# Mutations in a minibinder against a DUF4326 domain-containing protein

Target, a DUF4326 domain-containing protein: MPTTVVNLKGHRDDPDYADVVYVGRAMHRGGWHLEGSKLASPFRPGPDGTREEVVARYRAYLLARPDLLALLPGLRGRRLGCWCVPEPCHAQVIAELADNGP

Starting minibinder, 87 residues: GRRYRIRVKYIDENGNEREGNVVFLVSDYDPSLAIMYLELKDGTIVDKGEVPFHNSEYQMIEDAKAELKDLGFKYIDVEFESEEEVN

Co-folded model of the target and the binder:
Amino acid sequence: MPTTVVNLKGHRDDPDYADVVYVGRAMHRGGWHLEGSKLASPFRPGPDGTREEVVARYRAYLLARPDLLALLPGLRGRRLGCWCVPEPCHAQVIAELADNGP
Amino acid sequence: GRRYRIRVKYIDENGNEREGNVVFLVSDYDPSLAIMYLELKDGTIVDKGEVPFHNSEYQMIEDAKAELKDLGFKYIDVEFESEEEVN
């Protein structure tokens, strides 16, 4: 069963999304109550490059962090929540590495 | 980028009626998020931070209502005011 990524926009109170694992920065605005994930990206499109460059930087970052890589097996087969898909997103890197390993 | 302004009228924590704007700033680099804040009439910026951006007047109004409630205020009127390009 593949690990997948879903966009949380429009689904704040949707019970079908209750089991989604949030992987972004803390979000307590717009009626959301999501704690920041240890897997959140420290890179931002704009200051840190294009969206594609930021995702590439995130991949290198995650691969260099054994403590974070150790979290990935627990995510296998789950839906990961972010704000940006279908655009390139750090959550897609997480899902890929959860399924295929470092 | 783009700036969106939502005109708000509310009762503050002291019971006084106030007016201001909830502002959404959206960069061209990452339109999935906006910087949202309350701007008071004197230009003071309150509670500046990120929020998911839906590019929807309805959702911006709902986000502004939620922001006022988070600040401990009681909204009276919340309406879309303007949208403009910014550099």

The site consisted mostly of target loops. It combined basic residues (Lys9, Arg29, Arg44 and the helical Arg51) with a nonpolar patch formed by Met27, Trp32 and Trp83. Every statement about binding rested on a predicted score for the interface, and structures and outcomes alike were computed rather than measured.

Each variant was made from, and compared with, the best design up to that point, termed the reference. All mutations were in the binder.

## Proline in place of Asp47 and glycine in place of Ala66

Proline in place of Asp47, together with glycine in place of Ala66, gave a large predicted loss. Asp47, in a loop, had formed a salt bridge and a backbone hydrogen bond with target Arg29, while Ala66 in helix 1 had rested against target Gly30. The variant could not be placed reliably on the target. Proline lacks both the charge and the backbone NH of aspartate, and glycine tends to destabilize helices, so either mutation could have been responsible.

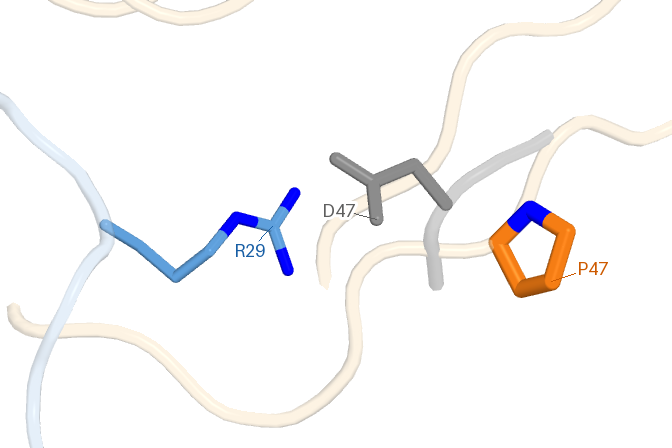
Proline in place of Asp47, laid onto the reference pose near target Arg29, with the old side chain gray, the new one orange and target residues blue. Dashes in these pictures mark polar contacts in a single prediction; the discussion ignores those that don't recur across predictions.

## Glutamate in place of Gly49

The variant with glutamate in place of Gly49 scored far below the reference. Gly49, in strand 5, had only grazed target Arg29, and after the mutation no dependable binding arrangement emerged. Although an acid might seem well matched to arginine, there may have been too little room for a side chain here.

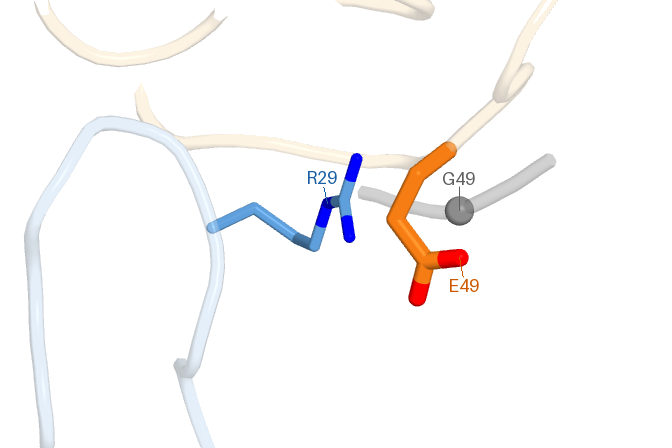
Glutamate in place of Gly49, beside target Arg29.

## Leucine in place of Pro52

Leucine in place of Pro52 produced a much poorer predicted binder. The strand 5 proline had nestled against target Lys9, Met27, Trp32 and Trp83, whereas the position of the leucine variant remained uncertain. Because leucine is also nonpolar, the patch probably favored the compact shape or constrained backbone of proline.

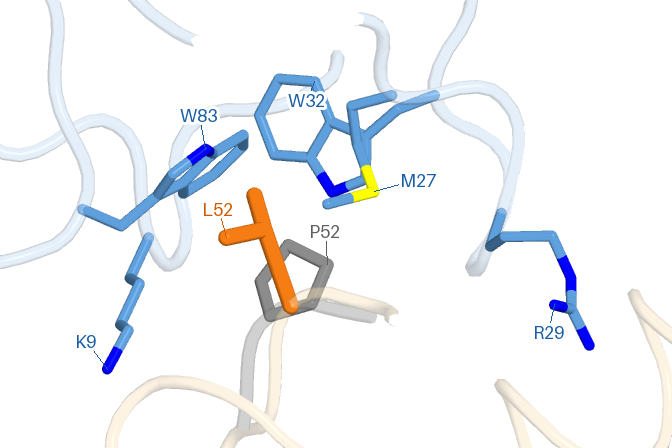
Leucine in place of Pro52, laid onto the reference pose among target Lys9, Met27, Arg29, Trp32 and Trp83.

## Phenylalanine in place of Leu33 and threonine in place of Glu67

With phenylalanine in place of Leu33 and threonine in place of Glu67, predicted affinity increased, and this variant replaced the starting design as the reference. Leu33 in strand 3 had contacted target Trp83, and the larger aromatic ring reached Met27 as well. In helix 1, the salt bridge from Glu67 to target Arg29 gave way to a marginal contact between Thr67 and target Gly30.

Elsewhere, binder Ser32 exchanged its backbone hydrogen bond to target Lys9 for a bond to the backbone of Trp83, and binder Pro52 lost its packing against Lys9. Binder Glu50 gained a backbone hydrogen bond to target Arg29, and binder Asp63 a salt bridge to target Arg12. Fuller coverage of the nonpolar patch was a plausible cause, but neither mutation was tested alone.

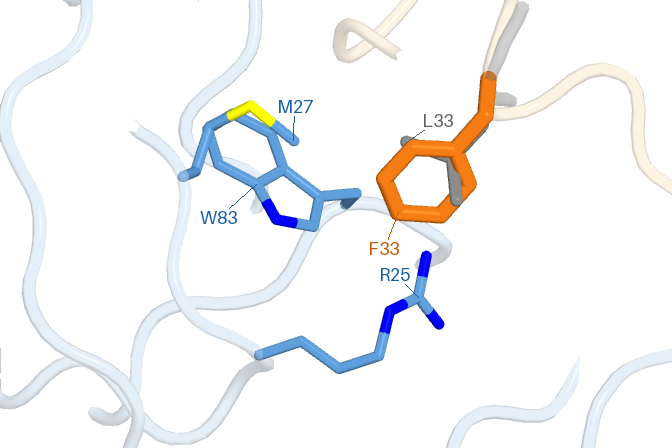
Phenylalanine in place of Leu33, with target Arg25, Met27 and Trp83.

## Aspartate in place of Gly49

Aspartate in place of Gly49 was far inferior by the score. In the reference, Gly49 now made a backbone hydrogen bond to target Arg29. Aspartate kept that bond and added packing against the arginine, while binder Ser32 recovered its backbone bond to target Lys9. These contacts did not explain the loss, although crowding or backbone strain was possible.

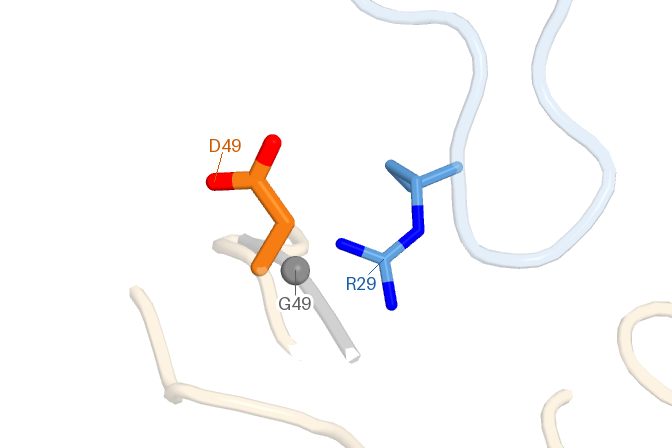
Aspartate in place of Gly49, beside target Arg29.

## Aspartate in place of Glu62

Predicted affinity was essentially unchanged with aspartate in place of Glu62, and the mutation was not retained. Glu62 in helix 1 had only brushed target Arg12, whereas the shorter acid formed a salt bridge with it. The cost of removing water from the charges may have offset their attraction.

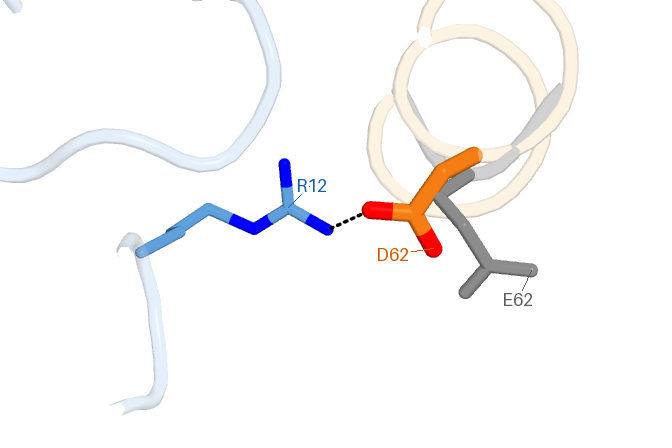
Aspartate in place of Glu62, near target Arg12.

## Tryptophan in place of Lys48

Tryptophan in place of Lys48 led to a predicted loss. This loop position went from a faint contact with target Arg29 to a backbone hydrogen bond, but binder Met36, Asp47 and Gly49 lost their own backbone bonds to that arginine. New contacts from binder Asp63 and Thr67 to target Gly30, and from binder Asp70 to target His33, apparently failed to compensate for the disturbed network.

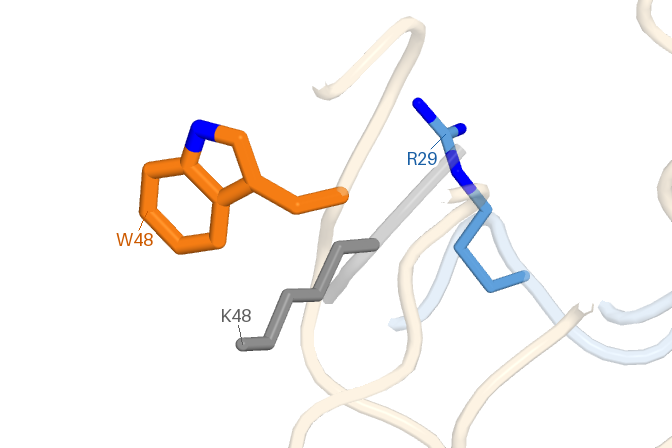
Tryptophan in place of Lys48, with target Arg29.

## Leucine in place of Glu62

The variant carrying leucine in place of Glu62 scored level with the reference and was set aside. Like glutamate, leucine scarcely reached target Arg12. Together with the aspartate result, this suggested that charge mattered little at this helix position.

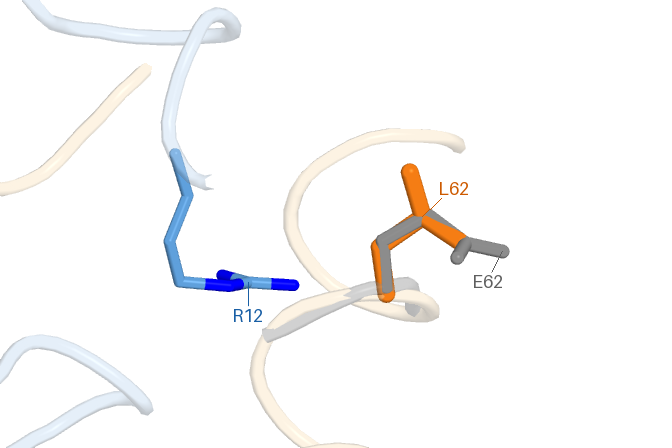
Leucine in place of Glu62, near target Arg12.

## Valine in place of Pro52

With valine in place of Pro52, predicted affinity decreased. Valine kept the contact with target Trp83 and reached Cys84, but gave up Met27 and Trp32, and the binder shifted. Binder Asp30 left target Pro45 and Arg51 for Arg44, and binder Ser32 lost its bond to the Trp83 backbone. Binder Phe33 and Asp47 picked up contacts with target Pro45 and Gly30, respectively. As with leucine, nonpolar character alone seemed insufficient to reproduce the fit of proline.

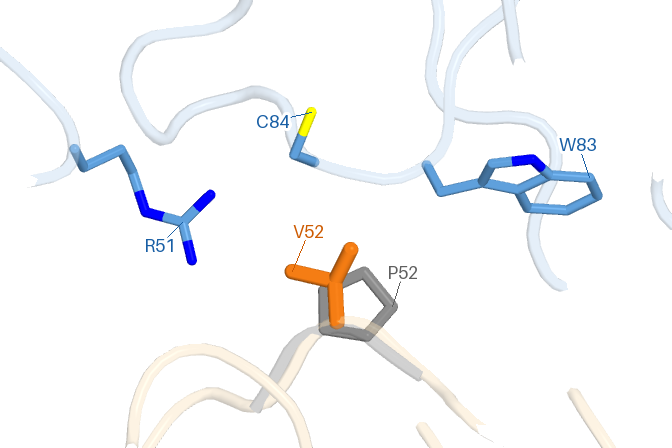
Valine in place of Pro52, with the earlier binder laid onto the new pose near target Arg51, Trp83 and Cys84.

## Asparagine in place of Ser32

Asparagine in place of Ser32 yielded a better predicted binder, which became the reference. The loop serine had hydrogen-bonded to target Lys9 and to the backbone of Trp83, against which it also packed. Asparagine gave up Trp83, lay against Lys9, and hydrogen-bonded to Lys9 and target Glu87. Its longer side chain, with separate donor and acceptor groups, probably suited these oppositely charged neighbors.

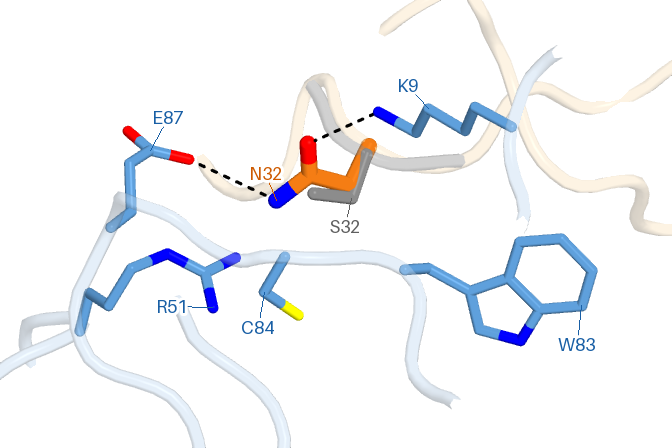
Asparagine in place of Ser32, among target Lys9, Arg51, Trp83, Cys84 and Glu87.

## Phenylalanine in place of Asn32

Phenylalanine in place of Asn32 scored below the reference. The ring lay against target Lys9, Arg51, Cys84 and Glu87 but could not supply the hydrogen bonds of the amide. In these largely charged surroundings, broader packing appeared to be worth less than polar pairing.

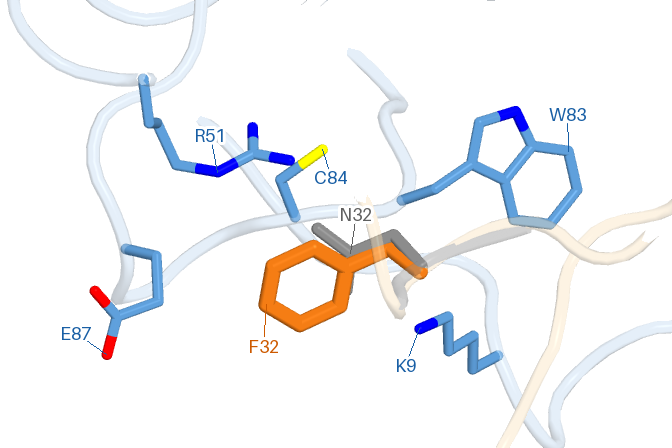
Phenylalanine in place of Asn32, among target Lys9, Arg51, Trp83, Cys84 and Glu87.

## Glutamate in place of Gln59

Glutamate in place of Gln59 made no appreciable difference to the score, and the reference stood. Gln59 in helix 1 had been at the fringe of target Gly10 and Arg12. Glutamate remained marginally in contact with Gly10 and formed no salt bridge, while binder Asn32 ceased to pack against target Lys9.

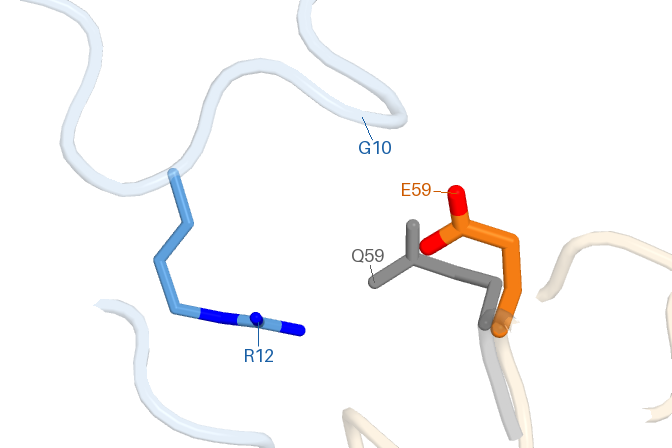
Glutamate in place of Gln59, near target Gly10 and Arg12.

## Threonine in place of Asp63

Threonine in place of Asp63 brought a predicted gain and was carried into the reference. Asp63 in helix 1 had formed a salt bridge with target Arg12, whereas threonine only skimmed Arg12 and Gly30. The contacts did not account for the gain, but the result suggested that pairing with Arg12 was dispensable.

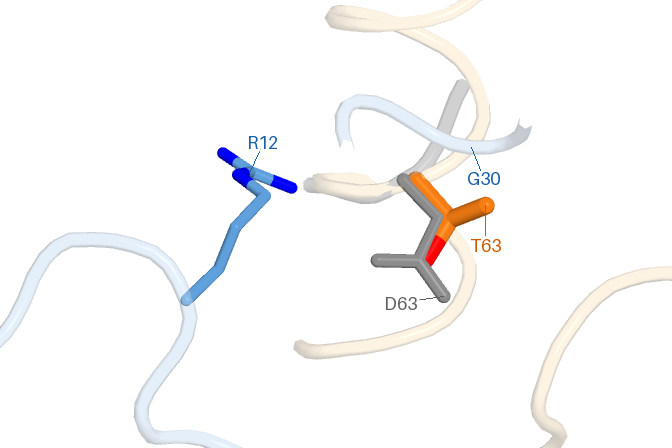
Threonine in place of Asp63, near target Arg12 and Gly30.

## Asparagine in place of Met36 and aspartate in place of Phe53

With asparagine in place of Met36 and aspartate in place of Phe53, predicted affinity decreased sharply. Met36 in strand 3 and Phe53 in a loop had made backbone hydrogen bonds to target Arg29 and Lys9, respectively, and neither replacement maintained contact. The binder moved, separating its Tyr29 from target Gly46 and costing its Asn32 the packing against Lys9 and the bond to Glu87. The original nonpolar side chains may have held the backbone in position, although the effects of the mutations could not be separated.

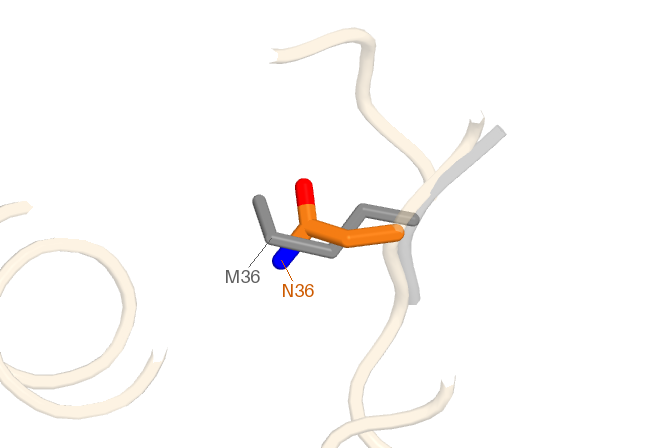
Asparagine in place of Met36, with the earlier binder laid onto the new pose and no target residue near enough to draw.

## Isoleucine in place of Val22 and glutamate in place of Tyr58

Isoleucine in place of Val22, combined with glutamate in place of Tyr58, was roughly equivalent by the score, and neither was kept. Position 22 in strand 2 and position 58 in helix 1 lacked persistent target contacts before and after mutation, consistent with the neutral result.

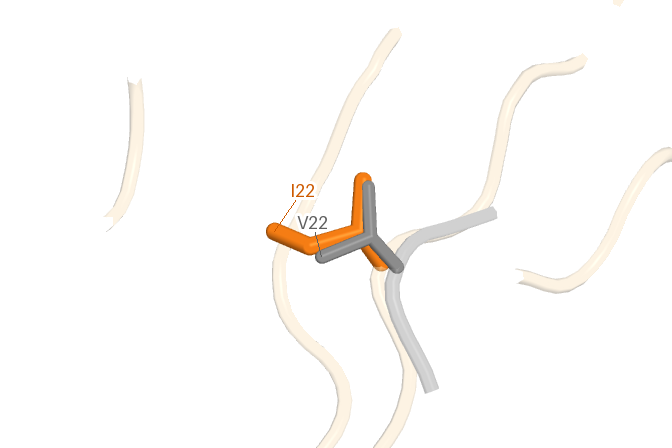
Isoleucine in place of Val22, with no target residue near enough to draw.

## Alanine in place of Gly49

Alanine in place of Gly49 was inferior by the score. Alanine packed against target Arg29 but lost the backbone hydrogen bond made by glycine, and binder Met36, Asp47 and Glu50 also lost their backbone bonds to the arginine. Even a methyl group thus appeared to be poorly accommodated, although the larger, acidic side chains had cost more.

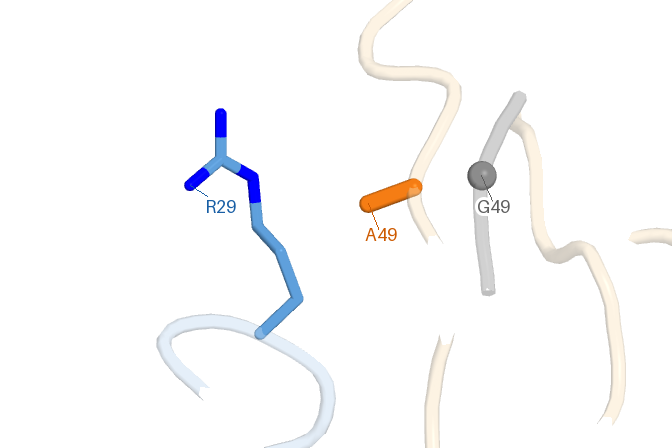
Alanine in place of Gly49, beside target Arg29.

## The final design and the preferences of the target

The best design overall carried asparagine in place of Ser32, phenylalanine in place of Leu33, and threonine in place of both Asp63 and Glu67. It scored far above the starting design, and its interface was predicted with confidence.

Final minibinder: GRRYRIRVKYIDENGNEREGNVVFLVSDYDPNFAIMYLELKDGTIVDKGEVPFHNSEYQMIETAKATLKDLGFKYIDVEFESEEEVN

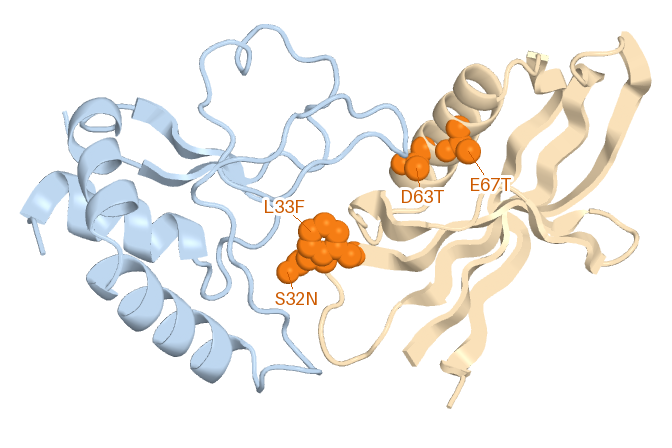
The final complex, with the target pale blue, the binder pale orange and side chains that differ from the start shown as orange spheres.

The predictions favored a binder that held target Arg29 through backbone hydrogen bonds from Met36, Asp47, Gly49 and Glu50, supported by the charge of Asp47 and packing from Val51. Glycine was preferred to every replacement tried at position 49. Over the target's nonpolar patch they favored proline at binder position 52, with an aromatic ring at 33 as a likely but unisolated contributor. At position 32 they favored an amide able to link target Lys9 and Glu87, while binder Phe53 and His54 also engaged Lys9. Binder Asp30 paired with target Arg51, and binder Glu50 with target Arg25 and Arg44, although neither acid was varied.

The predictions disfavored added side chains at 49, leucine or valine at 52, and bulky aromatics at 32 or 48, as well as the paired mutations at 47 and 66 and at 36 and 53. Acids on helix 1 near target Arg12 offered no predicted advantage, and at position 63 neutral threonine was preferred.